Designing a nanobody against a transthyretin-like protein

Our target is a transthyretin-like family protein from nematodes of the order Rhabditida. The site lies mostly on beta strands, with some adjoining loop, and it mixes acidic, basic and aromatic side chains.

Here is the target sequence, which may be one domain of the protein: MMSGNRILLFCTMRILTYRHYVLYSFYLLLSLVSATAAFRTQSAAVKGVLMCGDKPLADTKVKLWDNDAGPDLDDLLEEGHTDSQGRFHLSGHTSELTTIDPILKIYHDCDDGIMPCQRKVSFIIPDSYVSSGGTPTKTFDIGTVNMQIVFKAEERDCLNR

And here is the nanobody we start from: QVQLQESGGGLVQAGGSLRLSCATSTHLDDIKRVAWFRQAPGKEREFVAVLILGSGYTDYANSVKNRFTISRDNAKNTVYLQMNSLKPEDTAVYYCAASLEAGYGSDPEEYDNWGQGTQVTVSS

Structure prediction before any mutation:
């Protein structure tokens, strides 16, 4: 017959073992949820032609960002330059829990003379052009854009951010 | 640096087909663009086709549109140029080129990694 002390010890050891099993199972479930959440890869692509009046705006920096809520939380998806005809194509992907917010930023000096820093123009890429997976199924075409136009939300940028 | 090697050139009769291959020394996922250029005797190197590897976007020179197709096989680290309905005017040395920087890709100056070229000759 087990003494009262041995019965209590046996019960406490079983309760502690059950707690560790439950905690281990809970941590395992949390790790599985985290792994599946990381699989929401999304992609976007954008193209266009930049002009400065009648001249192609060549060798002009273009960046595709995922625009997040904080100023330091934006992820650069891809960067490049326009060709001799002012053409560009950018694509990129990242993994987030929510739909990404792709934004094209153009950094240029069209009609800027000797002004410090560059003119920055931003184009929001519509959510309908965000694709699931790492390869975009659609490309957002901004068309041919004359960068002599002063855009309402245009900024000056010294850091190409 | 990316090393490139073309293959698949040769002699073909007009109306025939060839497939060029461009093998890369690195995985294609590390490359932003691969393009084909060609140079006929006494002429400047001209754009033929570009593949933007991240999006799968392709573009072609007007002279080859609907006859040539650029494609890839990631498992082989190889980009292809399928050339159909070949004409004597397509006779040239064909070069593949690669860039690690994003861009449109039709200007030869944008590429600093080039293959040695492969001769394509189309007889009438």
């Amino acid at each position: 017959m087990m003494s009262g002390n041995r019965i209590l010890l046996f019960c406490t050891m079983r309760i502690l073992t059950y707690r560790h099993y439950v905690l281990y199972s809970f941590y395992l479930l949390l790790s599985l949820v985290s792994a599946t959440a990381a699989f929401r890869t999304q992609s976007a692509a954008v193209k266009g032609v930049l002009m400065c009046g009648d001249k192609p705006l060549a060798d002009t920096k273009v960046k595709l960002w995922d625009n997040d809520a904080g100023p330091d939380l934006d992820d650069l998806l891809e960067e490049g330059h326009t060709d001799s005809q002012g053409r560009f194509h950018l694509s990129g992907h990242t993994s987030e829990l929510t739909t990404i917010d792709p934004i094209l930023k153009i950094y240029h000096d069209c009609d800027d003379g000797i002004m410090p820093c560059q003119r920055k123009v931003s184009f929001i890429i519509p959510d309908s052009y965000v694709s699931s997976g790492g390869t975009p199924t659609k490309t957002f075409d901004i068309g041919t854009v004359n960068m002599q136009i002063v855009f309402k939300a245009e900024e000056r940028d010294c850091l190409n951010r | 640096q990316v090393q490139l090697q073309e293959s698949g050139g040769g002699l073909v009769q007009a109306g025939g087909s060839l497939r060029l291959s461009c093998a890369t020394s690195t995985h294609l996922d590390d490359i932003k663009r691969v393009a084909w250029f060609r140079q006929a005797p006494g002429k400047e190197r001209e754009f033929v086709a570009v593949l933007i590897l991240g999006s799968g976007y392709t573009d072609y020179a007007n002279s080859v549109k609907n006859r040539f197709t650029i494609s890839r096989d990631n498992a082989k680290n190889t980009v292809y140029l399928q050339m159909n309905s070949l004409k004597p005017e397509d006779t040239a040395v064909y070069y593949c080129a690669a860039s690690l920087e994003a861009g449109y890709g039709s200007d030869p100056e944008e590429y600093d990694n080039w293959g040695q070229g492969t001769q394509v000759t189309v007889s009438s």

We number each chain sequentially, without an antibody numbering scheme. Every structure and outcome here is a computer model's prediction, and none is a laboratory measurement.

The site runs from the target's Glu78 through Ser91, with Lys47 and the loop around Pro136 alongside. In the starting model, the nanobody's CDR1 reaches Glu78, its CDR2 lies over His89, Lys47 and Pro136, and its CDR3 meets Glu78, Asp83, Ser84, Arg87 and Phe88. Each step edits the nanobody and is compared with the baseline, meaning the best design so far.

Step 1. We change tyrosine 57 to arginine, in CDR2, and predicted affinity falls sharply. The tyrosine rests against the target's Lys47 and His89, while the arginine variant cannot be placed on the target with confidence. Plausibly, losing the ring and bringing a positive charge near Lys47 both hurt.

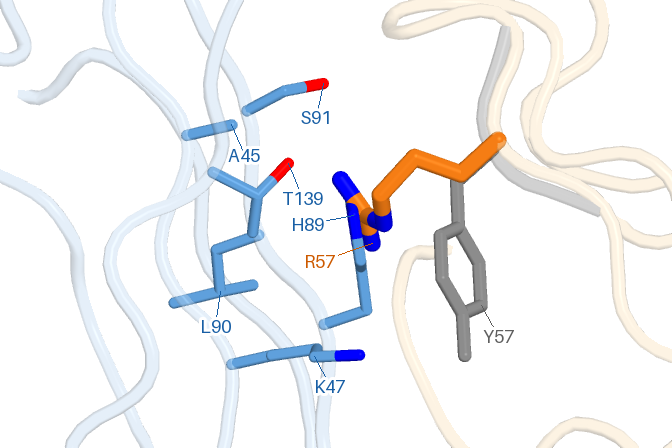
Tyrosine 57 to arginine, overlaid on the baseline pose near target Lys47 and His89, with the old side chain gray, the new one orange and target residues blue. Dashes in these pictures mark polar contacts in a single prediction; some don't hold up in repeat predictions, and the text doesn't count them.

Step 2. Next is glycine 54 to asparagine, also in CDR2, and predicted affinity is essentially unchanged. The glycine only grazes the target's Ser91 and the loop from Gly134 to Pro136. Asparagine hydrogen-bonds to the target's Glu78 and Ser91, including the serine's backbone. Those bonds may merely replace bonds to water. We keep the glycine.

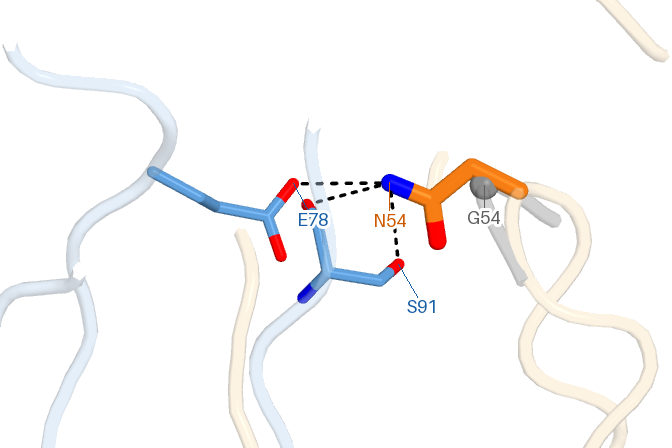
Glycine 54 to asparagine, with target Glu78 and Ser91.

Step 3. Changing aspartate 59 to isoleucine, in CDR2, makes a far poorer predicted binder. The aspartate makes only glancing contact with the target's Arg87, and the variant has no reliable pose. So light a contact hardly explains the loss, though opposite charges can attract at a distance and isoleucine gives that up.

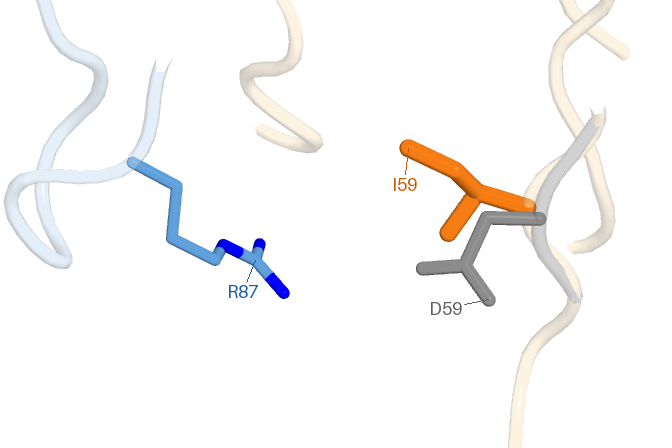
Aspartate 59 to isoleucine, overlaid on the baseline pose beside target Arg87.

Step 4. Now we take glycine 103 to threonine, in CDR3, and predicted affinity rises sharply. Glycine scarcely reaches the target's His81 and His89, whereas threonine packs against His81. The nanobody's Arg33 also gains a hydrogen bond to the backbone of target His89. The new side chain seems to fill unused space and may help seat the neighboring loop. This design becomes the baseline.

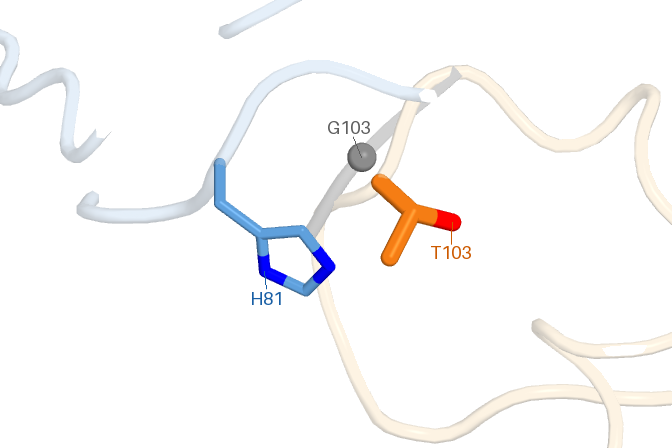
Glycine 103 to threonine, with target His81.

Step 5. We pair tyrosine 104 to asparagine with serine 106 to aspartate, both in CDR3, and the predicted effect is strongly negative. In the baseline, Tyr104 lies against the target's Asp83, Arg87 and Phe88, and Ser106 hydrogen-bonds to Asp83 and Arg87. No trustworthy pose emerges for the variant. The loss of a broad ring could be responsible, as could a new negative charge beside Asp83.

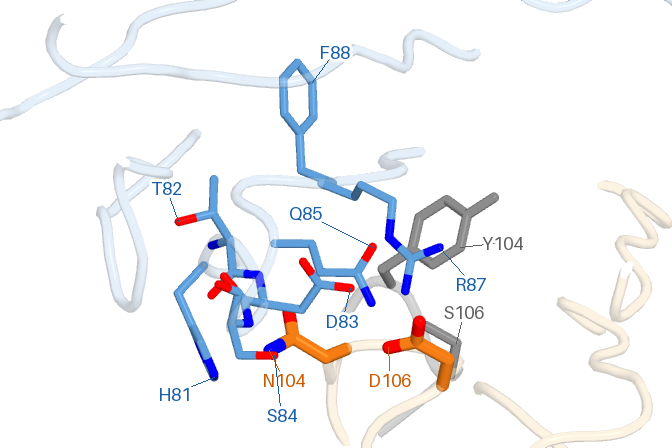
Tyrosine 104 to asparagine and serine 106 to aspartate, overlaid on the baseline pose near target Asp83, Arg87 and Phe88.

Step 6. Isoleucine 52 to glutamine, in CDR2, comes with threonine 103 to glycine, and predicted affinity is lower. Glutamine still contacts the target's His89, as isoleucine does. Glycine, however, gives up the packing on target His81, and the nanobody's Arg33 loses its bond to the His89 backbone. Undoing step 4 could account for the decline, so we cannot judge the glutamine separately.

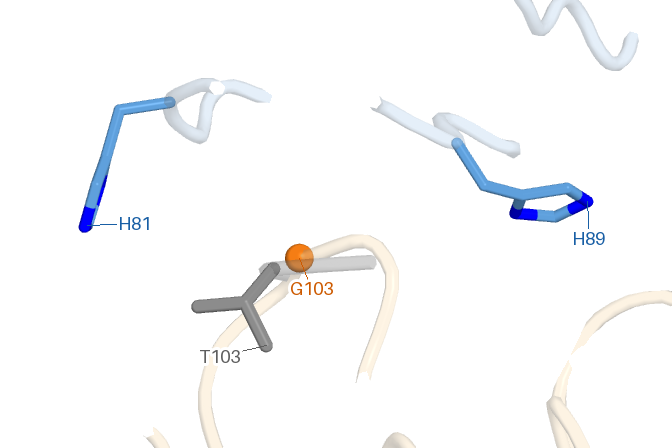
Threonine 103 to glycine, with target His81 and His89.

Step 7. In CDR1, lysine 32 to arginine is expected to reduce affinity. Both side chains form a salt bridge with the target's Glu78, so the contacts do not explain the difference. Preserving a charge does not guarantee an equally good fit.

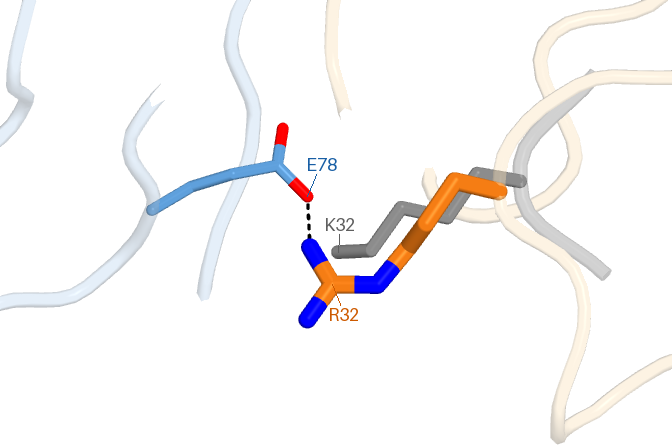
Lysine 32 to arginine, with target Glu78.

Step 8. We combine glycine 54 to arginine with tyrosine 104 to tryptophan, and predicted affinity falls a long way. Arginine now lies against the target's Gly92. Tryptophan keeps the tyrosine's contacts with target Asp83, Arg87 and Phe88 and adds His89, while the nanobody's Arg33 gains a salt bridge to target Glu78. The added contacts do not explain this result; either larger side chain might strain the fit.

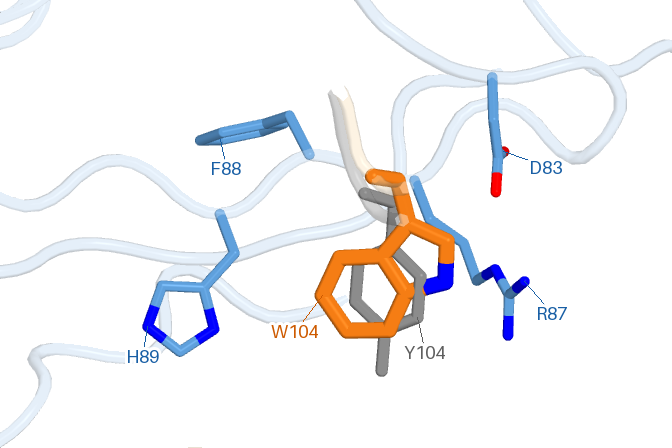
Tyrosine 104 to tryptophan, with target Asp83, Arg87, Phe88 and His89.

Step 9. Here isoleucine 52 to tyrosine accompanies tyrosine 104 to tryptophan, giving a much poorer predicted binder. The baseline has Ile52 against the target's His89 and Tyr104 against Asp83, Arg87 and Phe88, but the variant's placement is uncertain. Crowding is a reasonable guess. Tryptophan appears in both this step and step 8, yet never alone, so it remains only a suspect.

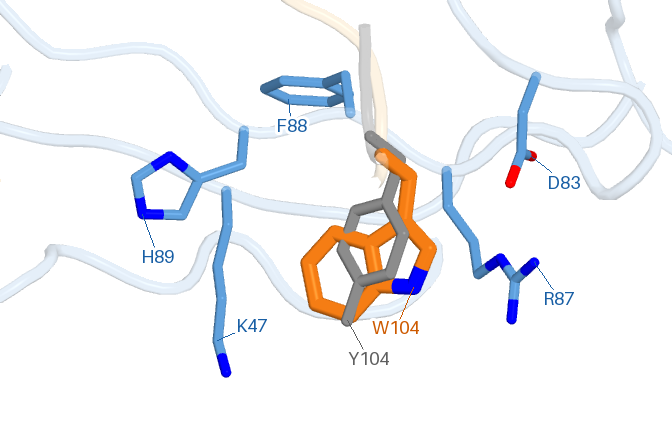
Tyrosine 104 to tryptophan, with target Lys47, Asp83, Arg87, Phe88 and His89.

Step 10. With isoleucine 52 to leucine on its own, the predicted effect is negative. Leucine still sits against the target's His89. Elsewhere, the nanobody's Arg33 gains a salt bridge to target Glu78 and its Glu101 a hydrogen bond to target His81, but its Ser106 loses the bond to target Asp83. Moving a branch in the side chain appears to shift contacts across the interface, which suggests that shape matters here.

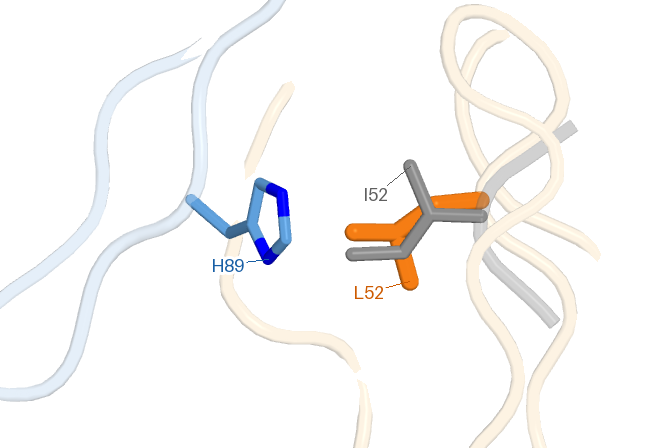
Isoleucine 52 to leucine, with target His89.

Step 11. We change tyrosine 57 to asparagine, and predicted affinity is much lower. In this baseline, the tyrosine packs against the target's Lys47 and His89 and also hydrogen-bonds to Lys47. Asparagine keeps contact with His89 and bonds to target Thr139, but lets go of Lys47. The nanobody's Ser106 again loses its bond to target Asp83. A small amide apparently cannot replace the ring's reach and surface.

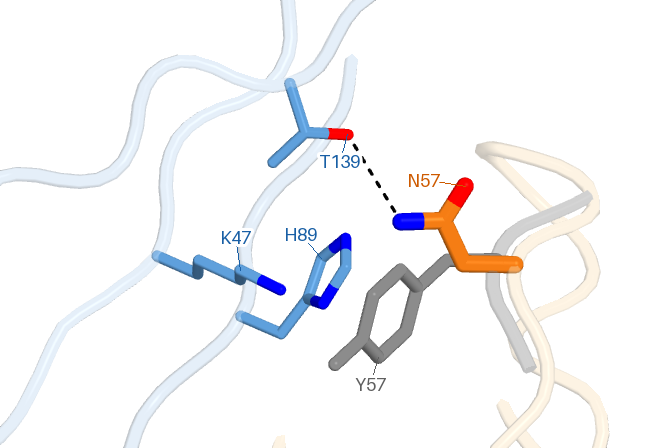
Tyrosine 57 to asparagine, with target Lys47, His89 and Thr139.

Step 12. We return to tyrosine 57 to arginine, now with Thr103 in the nanobody, and predicted affinity falls steeply. The tyrosine's contacts with target Lys47 and His89 give way to a model with no dependable pose. Since both a short neutral side chain and a long charged one fare badly here, losing the tyrosine itself is the simplest explanation.

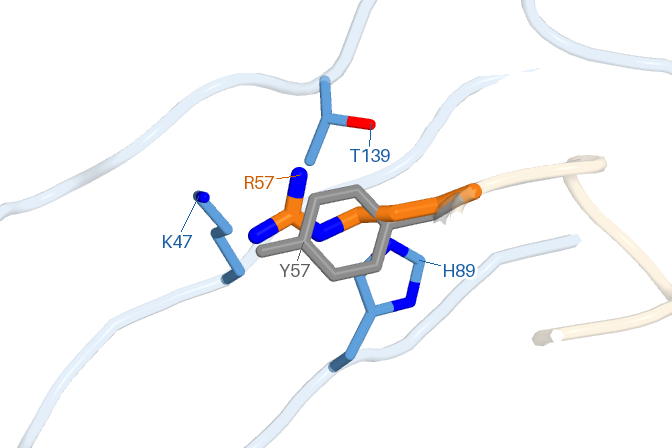
Tyrosine 57 to arginine, overlaid on the baseline pose near target Lys47, His89 and Thr139.

Step 13. Serine 55 to glycine, in CDR2, is expected to reduce affinity. Serine nestles against the target's Pro136, whereas glycine only brushes Ser91, Thr135 and Pro136. Over in CDR3, the nanobody's Tyr104 and Ser106 both lose their hold on target Asp83. A second glycine next to the nanobody's Gly54 may loosen the loop and let the binder shift.

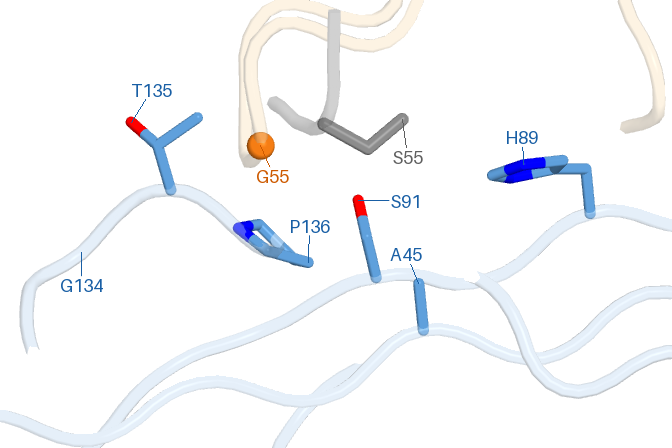
Serine 55 to glycine, with target Ser91, Thr135 and Pro136.

Step 14. In CDR3 we make alanine 102 to glycine together with threonine 103 to asparagine, and predicted affinity rises. Alanine's packing on the target's Glu78 is replaced by a hydrogen bond between the backbones of the new glycine and target Glu79. Asparagine keeps the packing on target His81 and adds a bond to its backbone, and the nanobody's Arg33 gains a salt bridge to Glu78. The loop seems to fit the target strand more closely, although neither edit can claim the credit alone. We carry both forward as the new baseline.

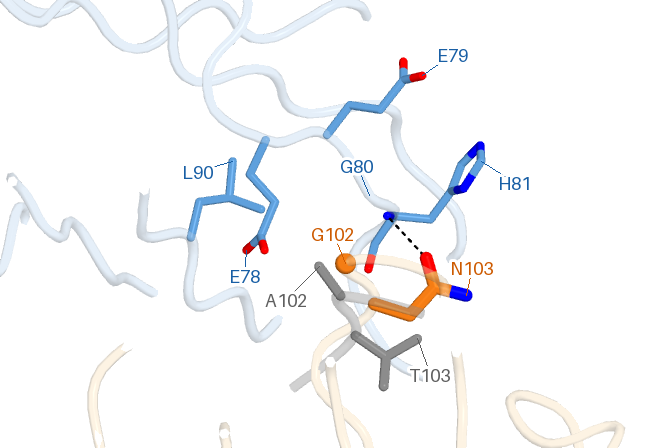
Alanine 102 to glycine and threonine 103 to asparagine, with target Glu78, Glu79 and His81.

Step 15. We try tyrosine 57 to histidine with tyrosine 104 to glutamine, and the predicted effect is strongly negative. In this baseline, both tyrosines touch the target's His89, and Tyr104 also covers Asp83, Arg87 and Phe88. The variant yields no convincing pose. Smaller, polar replacements probably supply too little packing surface, but we cannot divide the loss between them.

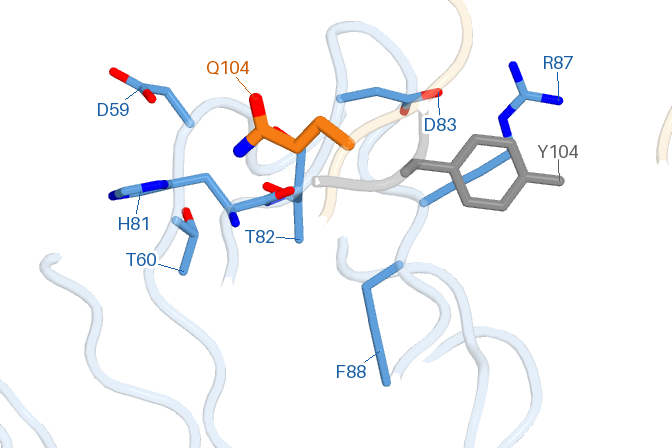
Tyrosine 104 to glutamine, overlaid on the baseline pose near target Asp83, Arg87 and Phe88.

Step 16. Asparagine 103 to serine, together with aspartate 107 to valine in the same loop, gives much lower predicted affinity. Asn103 packs on the target's His81 and bonds to its backbone. Asp107 bonds to the side chain and backbone of target Ser84, despite sitting near the like charge of Asp83. The variant cannot be positioned reliably. Valine removes that repulsion but cannot make the side-chain hydrogen bonds, and serine may be too short to cover His81; either could matter.

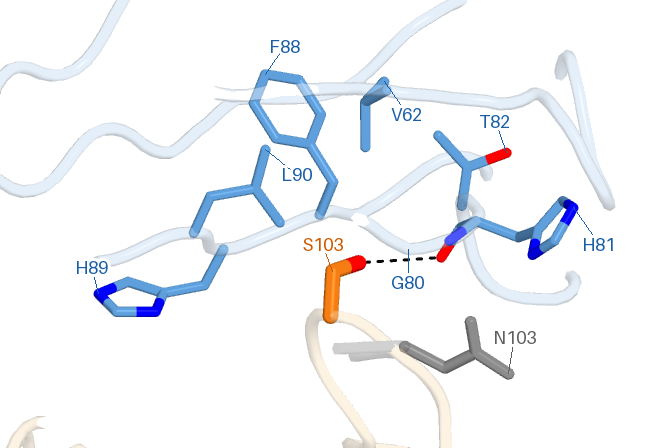
Asparagine 103 to serine, with target His81, Phe88 and His89.

Step 17. We change arginine 33 to lysine, in CDR1, and predicted affinity falls sharply. Arginine forms a salt bridge with the target's Glu78 while hydrogen-bonding to the backbone of His89, and with lysine the pose becomes uncertain. Lysine keeps the charge, but its single amino group probably cannot span both partners as arginine's broad guanidinium does.

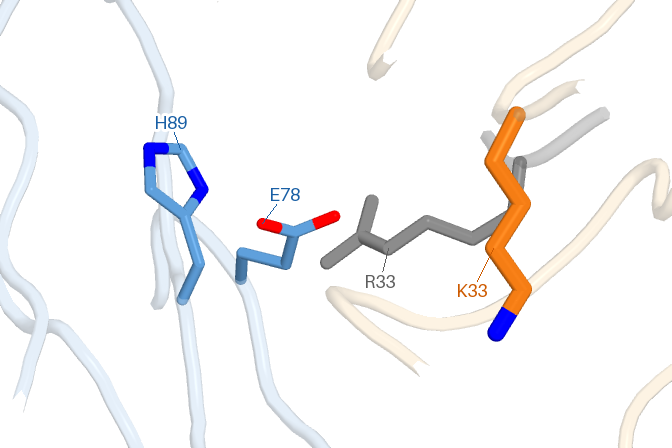
Arginine 33 to lysine, with target Glu78 and His89.

The best design overall comes from step 14. It differs from the start by alanine 102 to glycine and glycine 103 to asparagine, and it is a far better predicted binder, with a confidently modelled interface.

Here is its sequence: QVQLQESGGGLVQAGGSLRLSCATSTHLDDIKRVAWFRQAPGKEREFVAVLILGSGYTDYANSVKNRFTISRDNAKNTVYLQMNSLKPEDTAVYYCAASLEGNYGSDPEEYDNWGQGTQVTVSS

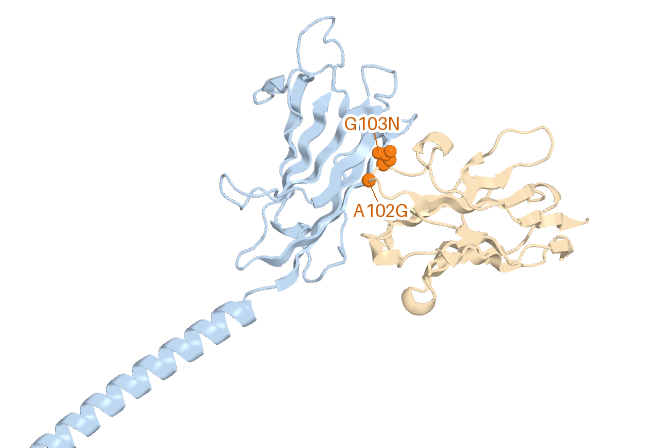
The final complex, with the target pale blue, the nanobody pale orange and the side chains that differ from the start shown as orange spheres.

So what does this target want? In CDR3, the predictions favor a close fit along the target strand, with a modest polar side chain at nanobody position 103 packed against target His81. Threonine helps there, and asparagine paired with Gly102 does better, adding bonds to the target backbone. They also favor keeping the nanobody's Tyr104 over target Arg87 and Phe88, and its Ser106 and Asp107 bonded to the Asp83 and Ser84 region, although these residues are only ever edited alongside others.

In CDR1, the predictions favor positive charges facing target Glu78, specifically lysine at 32 and arginine at 33. In CDR2, they favor the branched Ile52 and aromatic Tyr57 against target His89, Ser55 over glycine, and the acidic Asp59, which forms a salt bridge with target Arg87 in the final model. Position 54 accepts asparagine without predicted benefit.

The predictions argue against replacing the nanobody's interface tyrosines, making bulky substitutions in pairs, or removing the charge that faces target Arg87. They also warn against assuming that similar side chains are interchangeable, or that added contacts must raise predicted affinity.